A phenylalanine sat toward one end of the site, on a helical surface where methionines and leucines lay among charged side chains, many of them acidic. That surface belonged to our target, a DUF465 domain-containing protein from Microvirga.

The target had this sequence: MFKETQLHQEFSDLEQHMRLLDRRLSDALHRIRHGSSEDLVEKARQDERQLLTELDRLMTRMRAIEGQLLQIQKTATRH

The starting design was an 81-residue minibinder: SPEERRRLEELLEEARRLKEEAEEVRDPEEARRYVEALSALKEEIARAARESGLPNSSEVRQMLIILYPFIARMKIRLARA

The two are predicted to dock like this:
Amino acid sequence: MFKETQLHQEFSDLEQHMRLLDRRLSDALHRIRHGSSEDLVEKARQDERQLLTELDRLMTRMRAIEGQLLQIQKTATRH
Amino acid sequence: SPEERRRLEELLEEARRLKEEAEEVRDPEEARRYVEALSALKEEIARAARESGLPNSSEVRQMLIILYPFIARMKIRLARA
């Protein structure tokens, strides 16, 4: 598999993963808002923090892939 | 505030509309203008959400998660053309 094709596939996979994390994050926020005890709300807040950190990591990787793909196109077409 | 929330909702609707329009665009120069407009709108949404005290609201996050990859794909497509 060519590097460019592999990067496109990874970008798509990360986008899908990001959408799944967003769904889990929405569930955590719902539990924070509607939690019946302080322990349940605190656990949900911990989940939220962990999910936000993971989402940021995925976005950072996606931006890196975008930069690599743009660089590949510039090198291929200029000269 | 109710005004800040209304402003944010208007920005989110505009982003949805522009994204739908951009999906039909074939002309590279037109696509470049949409990339610029959507990128500016994405940043305005993030700023408005932060100013209204809702930087991580579910609706704002979901729109930004949709907008970033869409814009990135358009930029990559334009670079290949």

Nothing here was measured: the structures were computed, and each effect on binding was a prediction drawn from how a model rated the interface.

The binder met the target with its third helix. Its R61 and Q62 engaged target D22, while I65, Y68 and P69 covered the methionine-rich middle. Farther along, binder A72 and R73 lay against that phenylalanine, F11, and K75, I76, A79 and R80 completed the contact. Every trial edited the parent, meaning the best binder so far.

Trial 1 changed R to Q at position 61, Q to I at position 62 and K to E at position 75, for a large predicted loss. In the parent, R61 and Q62 made a salt bridge and a hydrogen bond to target D22, and K75 paired with target E66. The variant could not be placed reliably. Removing positive charge opposite acidic residues was a plausible cause, though no single edit could be blamed.

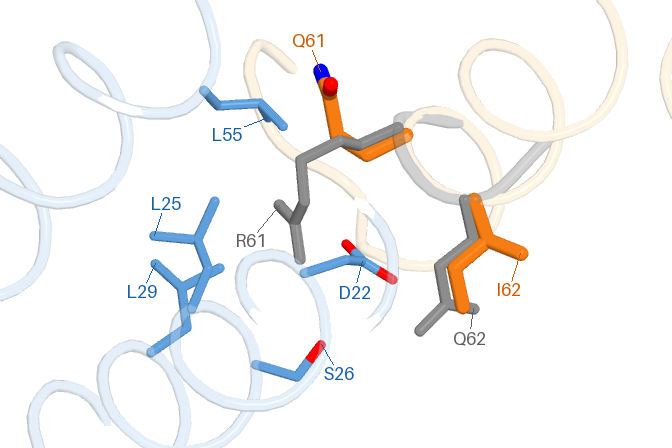
Q to I at position 62 and R to Q at position 61 are overlaid on the parent's pose near target D22 and L25, with old side chains gray, new ones orange and target residues blue. Here and below, any dashes link polar atoms that lie close in one sampled model; some don't hold up in repeat predictions, and the text doesn't count them.

Trial 2 changed K to R at position 42 and P to E at position 55, and computed binding went up. Neither position, in the second helix and a loop respectively, had held a lasting contact, and the new arginine sat near target R63, another positive charge. Elsewhere, binder S58 gained a hydrogen bond to target E48 and binder Q62 settled against target L25, so the benefit may have been indirect. Both edits were carried forward.

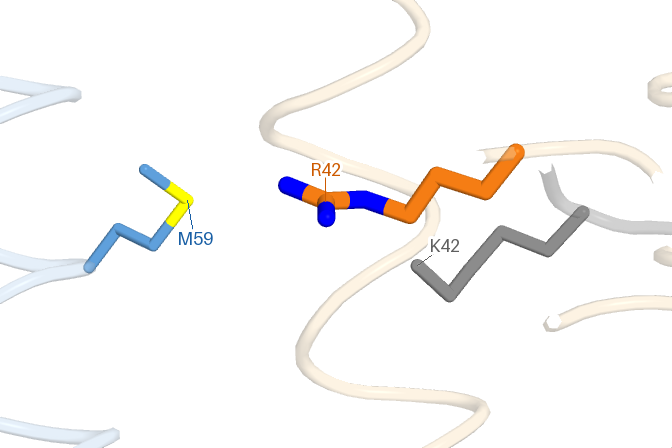
K to R at position 42 is shown with target M59.

In trial 3, R to F at position 73, I to D at position 76 and A to Y at position 79 were predicted to be severely damaging. The parent's R73 had bridged to target E15, its I76 had rested on target F11, E66 and L69, and its A79 on target Q73. No dependable complex emerged. Losing the bridge, or pushing an aspartate toward nonpolar and acidic neighbours, could each have contributed.

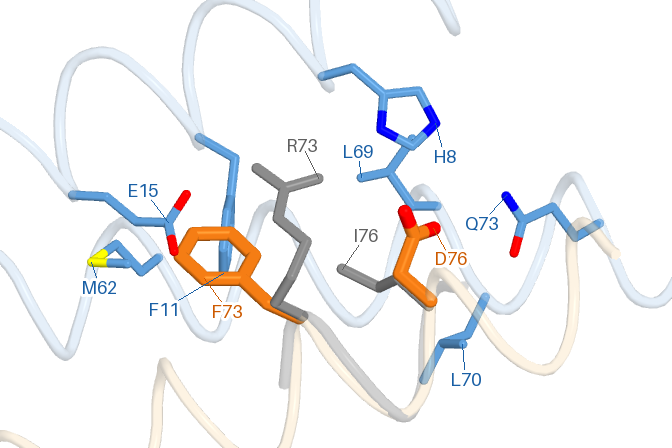
I to D at position 76 and R to F at position 73 are overlaid on the parent's pose near target F11, E15 and L69.

Trial 4 paired P to L at position 69 with A to I at position 72, and computed binding went down sharply. The proline had fitted against target M18 and M62, the alanine against target F11 and E66. With both enlarged, the binder's placement became uncertain, perhaps because the helices approached too closely here to admit more bulk.

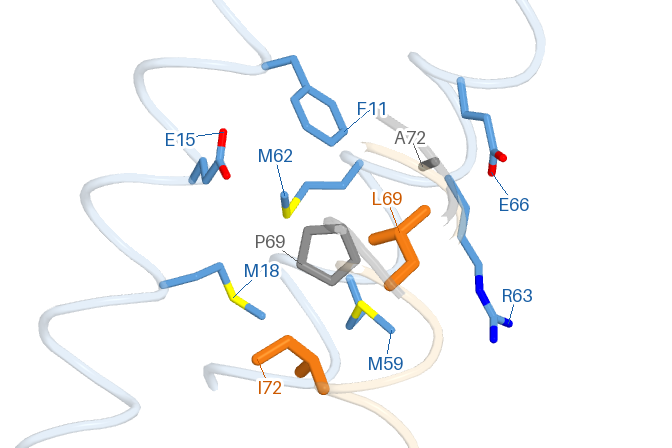
P to L at position 69 and A to I at position 72 appear with target F11, M18, M62 and E66.

Trial 5 made one edit, R to I at position 73, and brought a large predicted loss. Arginine had done two jobs, lying against target F11 and forming a salt bridge with target E15. Isoleucine, short, branched and uncharged, could not supply that bridge, and the model found no convincing arrangement. Here the loss belonged to one position alone.

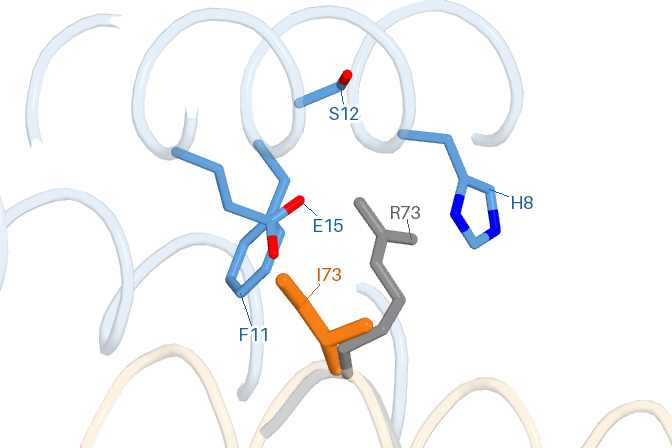
R to I at position 73 is overlaid on the parent's pose beside target F11 and E15.

Trial 6, A to V at position 72 with R to K at position 80, was predicted to be strongly deleterious. Binder A72 had touched target F11 and E66, and binder R80 target H8 and Q73; the variant's contacts were too uncertain to read. Since lysine preserved the charge, suspicion fell on the branched valine, although the two were not separated.

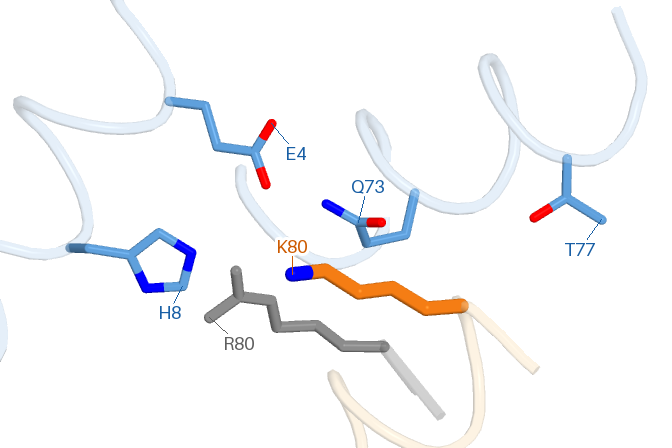
R to K at position 80 is shown among target E4, H8 and Q73.

Trial 7 changed E to R at position 24, R to E at position 42 and R to Q at position 80. Computed binding went down. Position 24 stayed out of the interface, E42 only grazed target R63, and Q80 gained a hydrogen bond to target H8. Those local changes did not explain the loss, though binder I66 and I76 did lose contact with target D22 and L69, respectively.

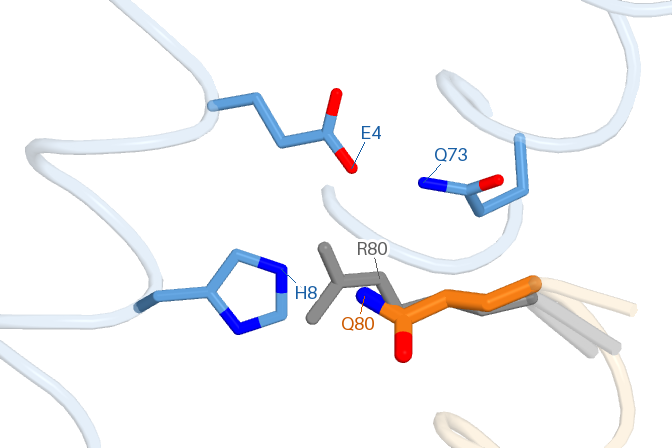
R to Q at position 80 appears beside target H8 and Q73.

In trial 8, R to E at position 77 was predicted to be beneficial. Although it lay in the third helix, neither side chain kept up any contact with the target, so the contacts offered no explanation. An effect on the binder's own helix was conceivable. E77 became part of the parent.

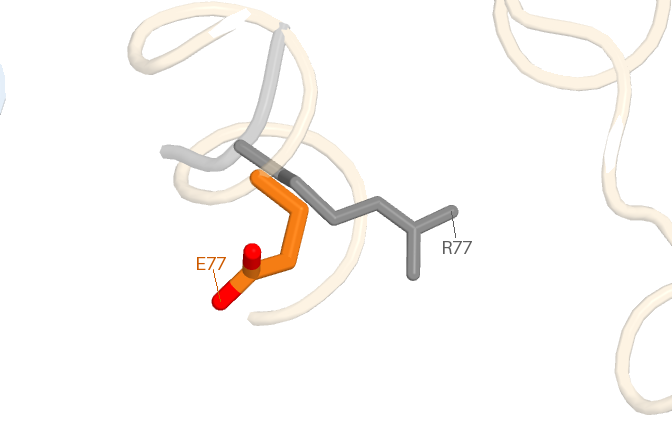
R to E at position 77 is shown with no target residue near enough to draw.

Trial 9 combined I to W at position 65, Y to E at position 68 and R to Y at position 73, and the predicted loss was large. Binder I65 had nestled against target L55 and M59. Binder Y68 had spanned target M59, M62, R63 and E66, hydrogen bonding to E66 and to the backbone. Disturbing both while removing the bridge from position 73 to target E15 probably asked too much, and no reliable pose remained.

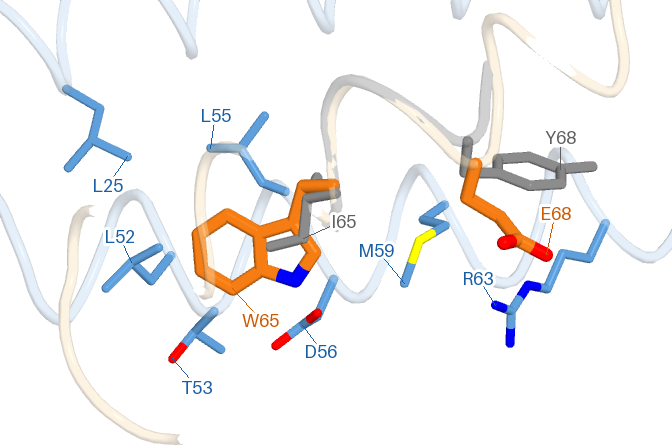
Y to E at position 68 and I to W at position 65 are overlaid on the parent's pose near target L55, M59 and R63.

Trial 10 changed R to L at position 42 and S to V at position 58, a pair predicted to be deleterious. Leucine removed the positive charge near target R63 but found no partner. At the start of the third helix, valine touched target L29 where serine had hydrogen bonded to target E48, which may have been a poor exchange.

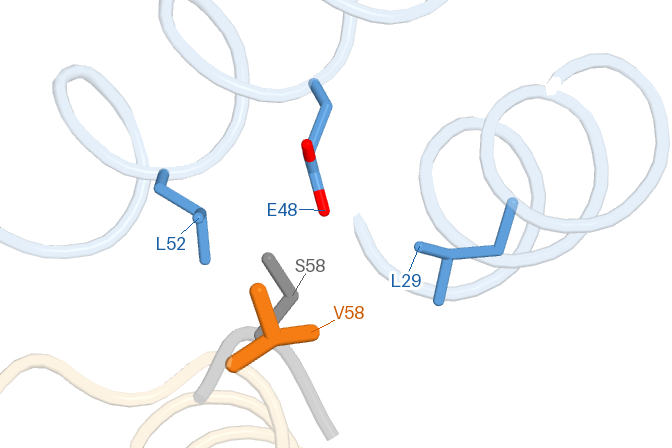
S to V at position 58 appears with target L29, E48 and L52.

With trial 11, Q to D at position 62 and L to I at position 64, computed binding went down steeply. The glutamine had hydrogen bonded to target D22 and S26 and leaned on L25; aspartate instead set a negative charge beside D22. Position 64 merely brushed target M59 either way, so repulsion seemed the likelier cause. The binder also lost its S58 hydrogen bond and a salt bridge that R61 had by then formed with target D56.

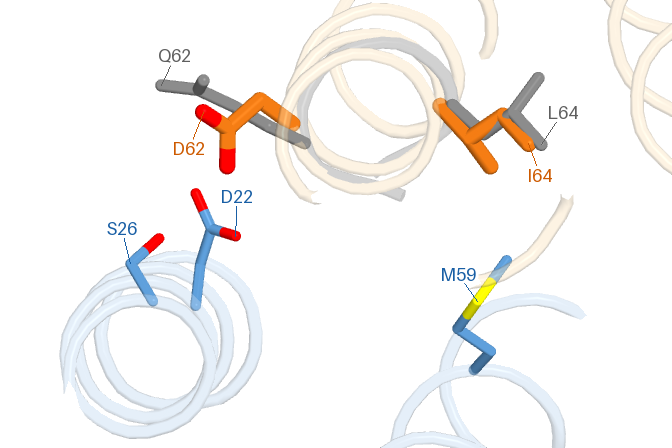
Q to D at position 62 and L to I at position 64 appear near target D22, S26 and M59, with the parent overlaid on the variant's pose.

Trial 12 made R to E at position 42 and I to V at position 76, giving a large predicted loss. The glutamate did not pair with target R63. Isoleucine had reached target F11, E66 and L69, whereas valine, one carbon smaller, kept only L69, and binder Y68 lost its hydrogen bonds to the target backbone. Reach at position 76 may have mattered, although E42 had also featured in an earlier loss.

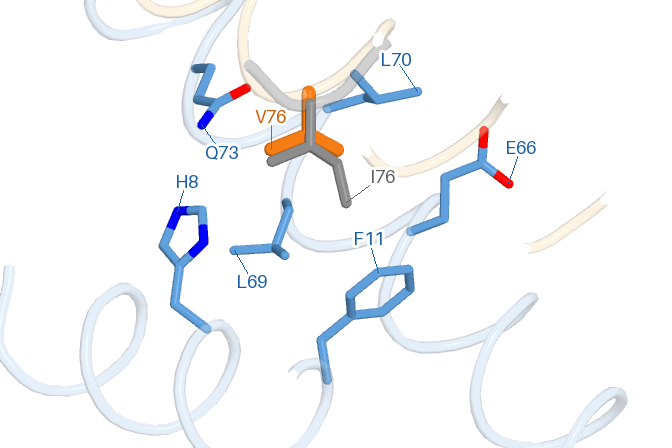
I to V at position 76 is shown with target F11, E66 and L69.

Trial 13 changed R to E at position 42, A to K at position 72 and R to M at position 73, and was predicted to be highly damaging. A long lysine replaced the alanine tucked against target F11 and E66, and methionine had no charge to offer target E15. Either might have unseated the binder, whose placement was left unresolved.

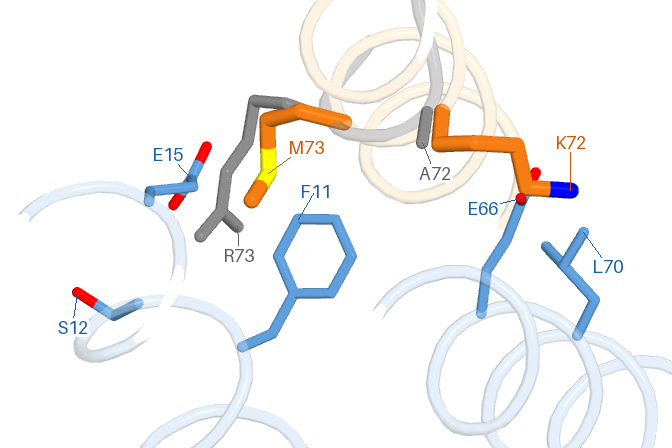
A to K at position 72 and R to M at position 73 are overlaid on the parent's pose near target F11, E15 and E66.

Trial 14 brought V to T at position 25, R to K at position 42 and N to G at position 56, and computed binding went down. Positions 25 and 56 lay in loops without lasting target contacts, and lysine sat near target R63 just as arginine had. The contacts left this result unexplained.

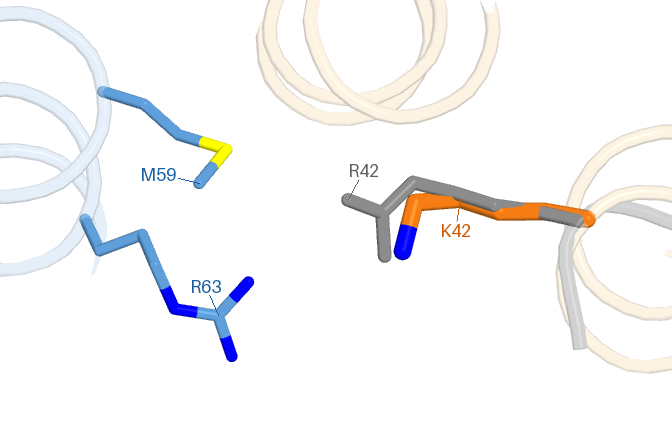
R to K at position 42 appears beside target M59 and R63.

In trial 15, R to L at position 42 and A to V at position 72 produced a large predicted loss. Leucine again found no partner. Valine still touched target F11 and E66, but binder I65 shifted from target M59 toward M18 and D22, and binder Y68 lost its hydrogen bond to the backbone of target M62. Extra bulk may have nudged the whole helix, in keeping with the other enlargements at position 72.

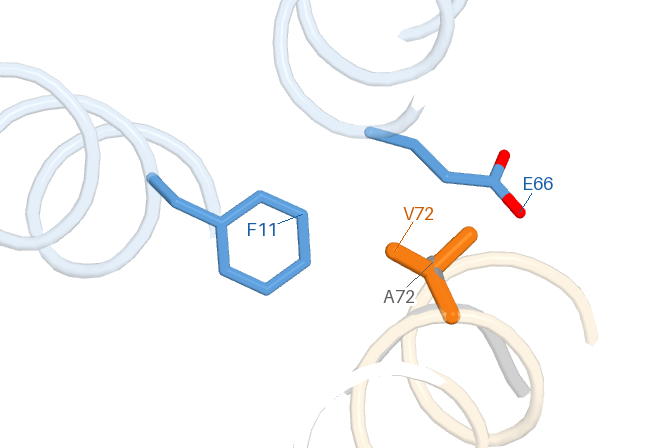
A to V at position 72 is shown with target F11 and E66.

Trial 16 changed S to A at position 52, P to A at position 69 and R to Q at position 80, and was predicted to be advantageous. Position 52 stayed out of contact. A69 kept the proline's contacts with target M18 and M62, Q80 hydrogen bonded to target H8, and binder I65 and I66 both gained contact with M18. Alanine may have relaxed the helix while staying small, but the credit could not be divided. All three edits passed into the parent.

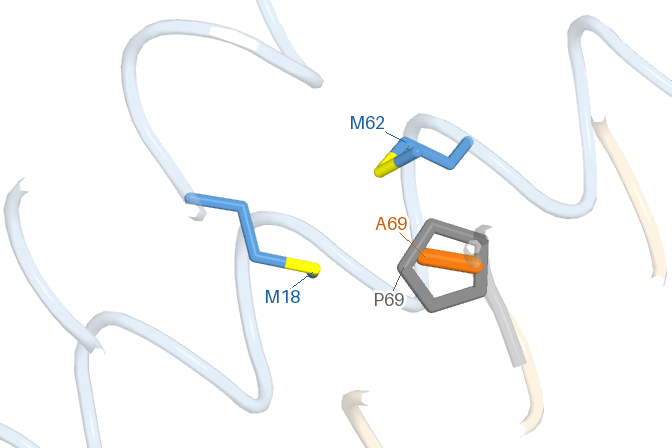
P to A at position 69 appears with target M18 and M62.

Trial 17, K to Y at position 75, sent computed binding far down. In this parent the lysine only skimmed target E66 and L70. The tyrosine instead lay against target L25, S26 and L29, at the other end of the site, with the binder in a different pose. An exposed aromatic ring may have encouraged a competing arrangement.

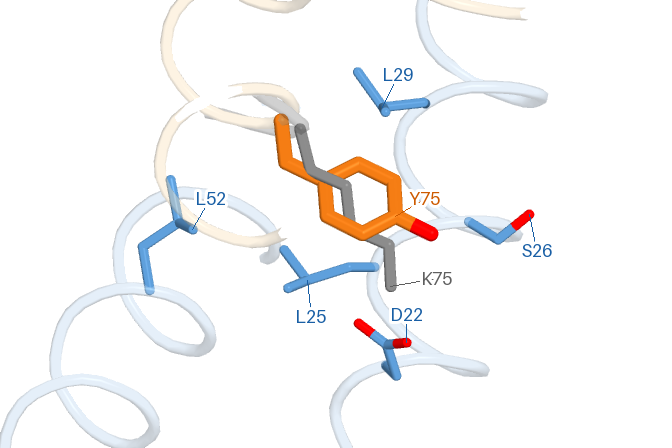
K to Y at position 75 appears near target L25, S26 and L29, with the parent overlaid on the variant's pose.

In trial 18, R to H at position 61 and R to M at position 73 were predicted to be strongly deleterious. Histidine kept contact with target L52 but reduced the salt bridge with D56 to a hydrogen bond. Methionine still lay along target F11 and E15, without the bridge. Since both positions stayed in contact, the missing charges were a reasonable explanation.

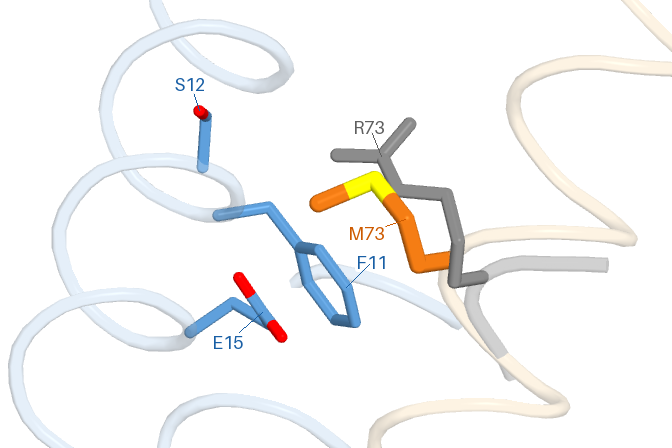
R to M at position 73 is shown beside target F11, S12 and E15.

Trial 19 changed A to L at position 69 and I to K at position 76, for a large predicted loss. The variant had no trustworthy pose. Leucine may have crowded target M18 and M62, where alanine had fitted, while lysine put a charge where isoleucine had covered target F11 and L69.

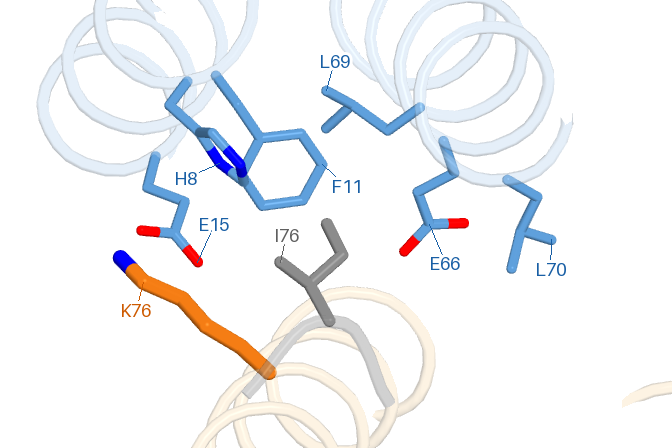
I to K at position 76 appears among target F11, E66 and L69.

The best design was therefore the one from trial 16, a large predicted gain over the start, with a confidently modelled interface. It carried R42, A52, E55, A69, E77 and Q80 as its new residues.

Its sequence was: SPEERRRLEELLEEARRLKEEAEEVRDPEEARRYVEALSALREEIARAAREAGLENSSEVRQMLIILYAFIARMKIELAQA

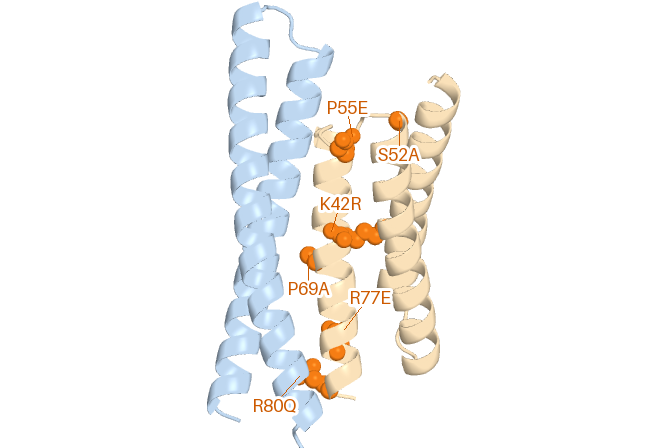
The final complex is shown with the target pale blue, the binder pale orange and the side chains that differ from the start as orange spheres.

So what did this target want? The predictions favored a helix with a nonpolar middle: binder I65 and I66 against target M18, Y68 across target M59 through E66 with its hydrogen bonds, and a full-sized isoleucine at position 76 against target F11 and L69. They favored small residues at binder positions 69 and 72, though that evidence came from combined edits.

Around that middle they favored matched polar partners. The clearest was binder R73, lying on target F11 and bridging to E15, joined by binder R61 with target D56, binder Q62 with target D22 and S26, and binder S58 with target E48. The things to avoid in the binder, as far as these predictions went, were bulk at positions 69 and 72, acids facing target D22 or E66, a charged or shortened side chain at position 76, tyrosine at position 75, and giving up the arginine beside the target's phenylalanine.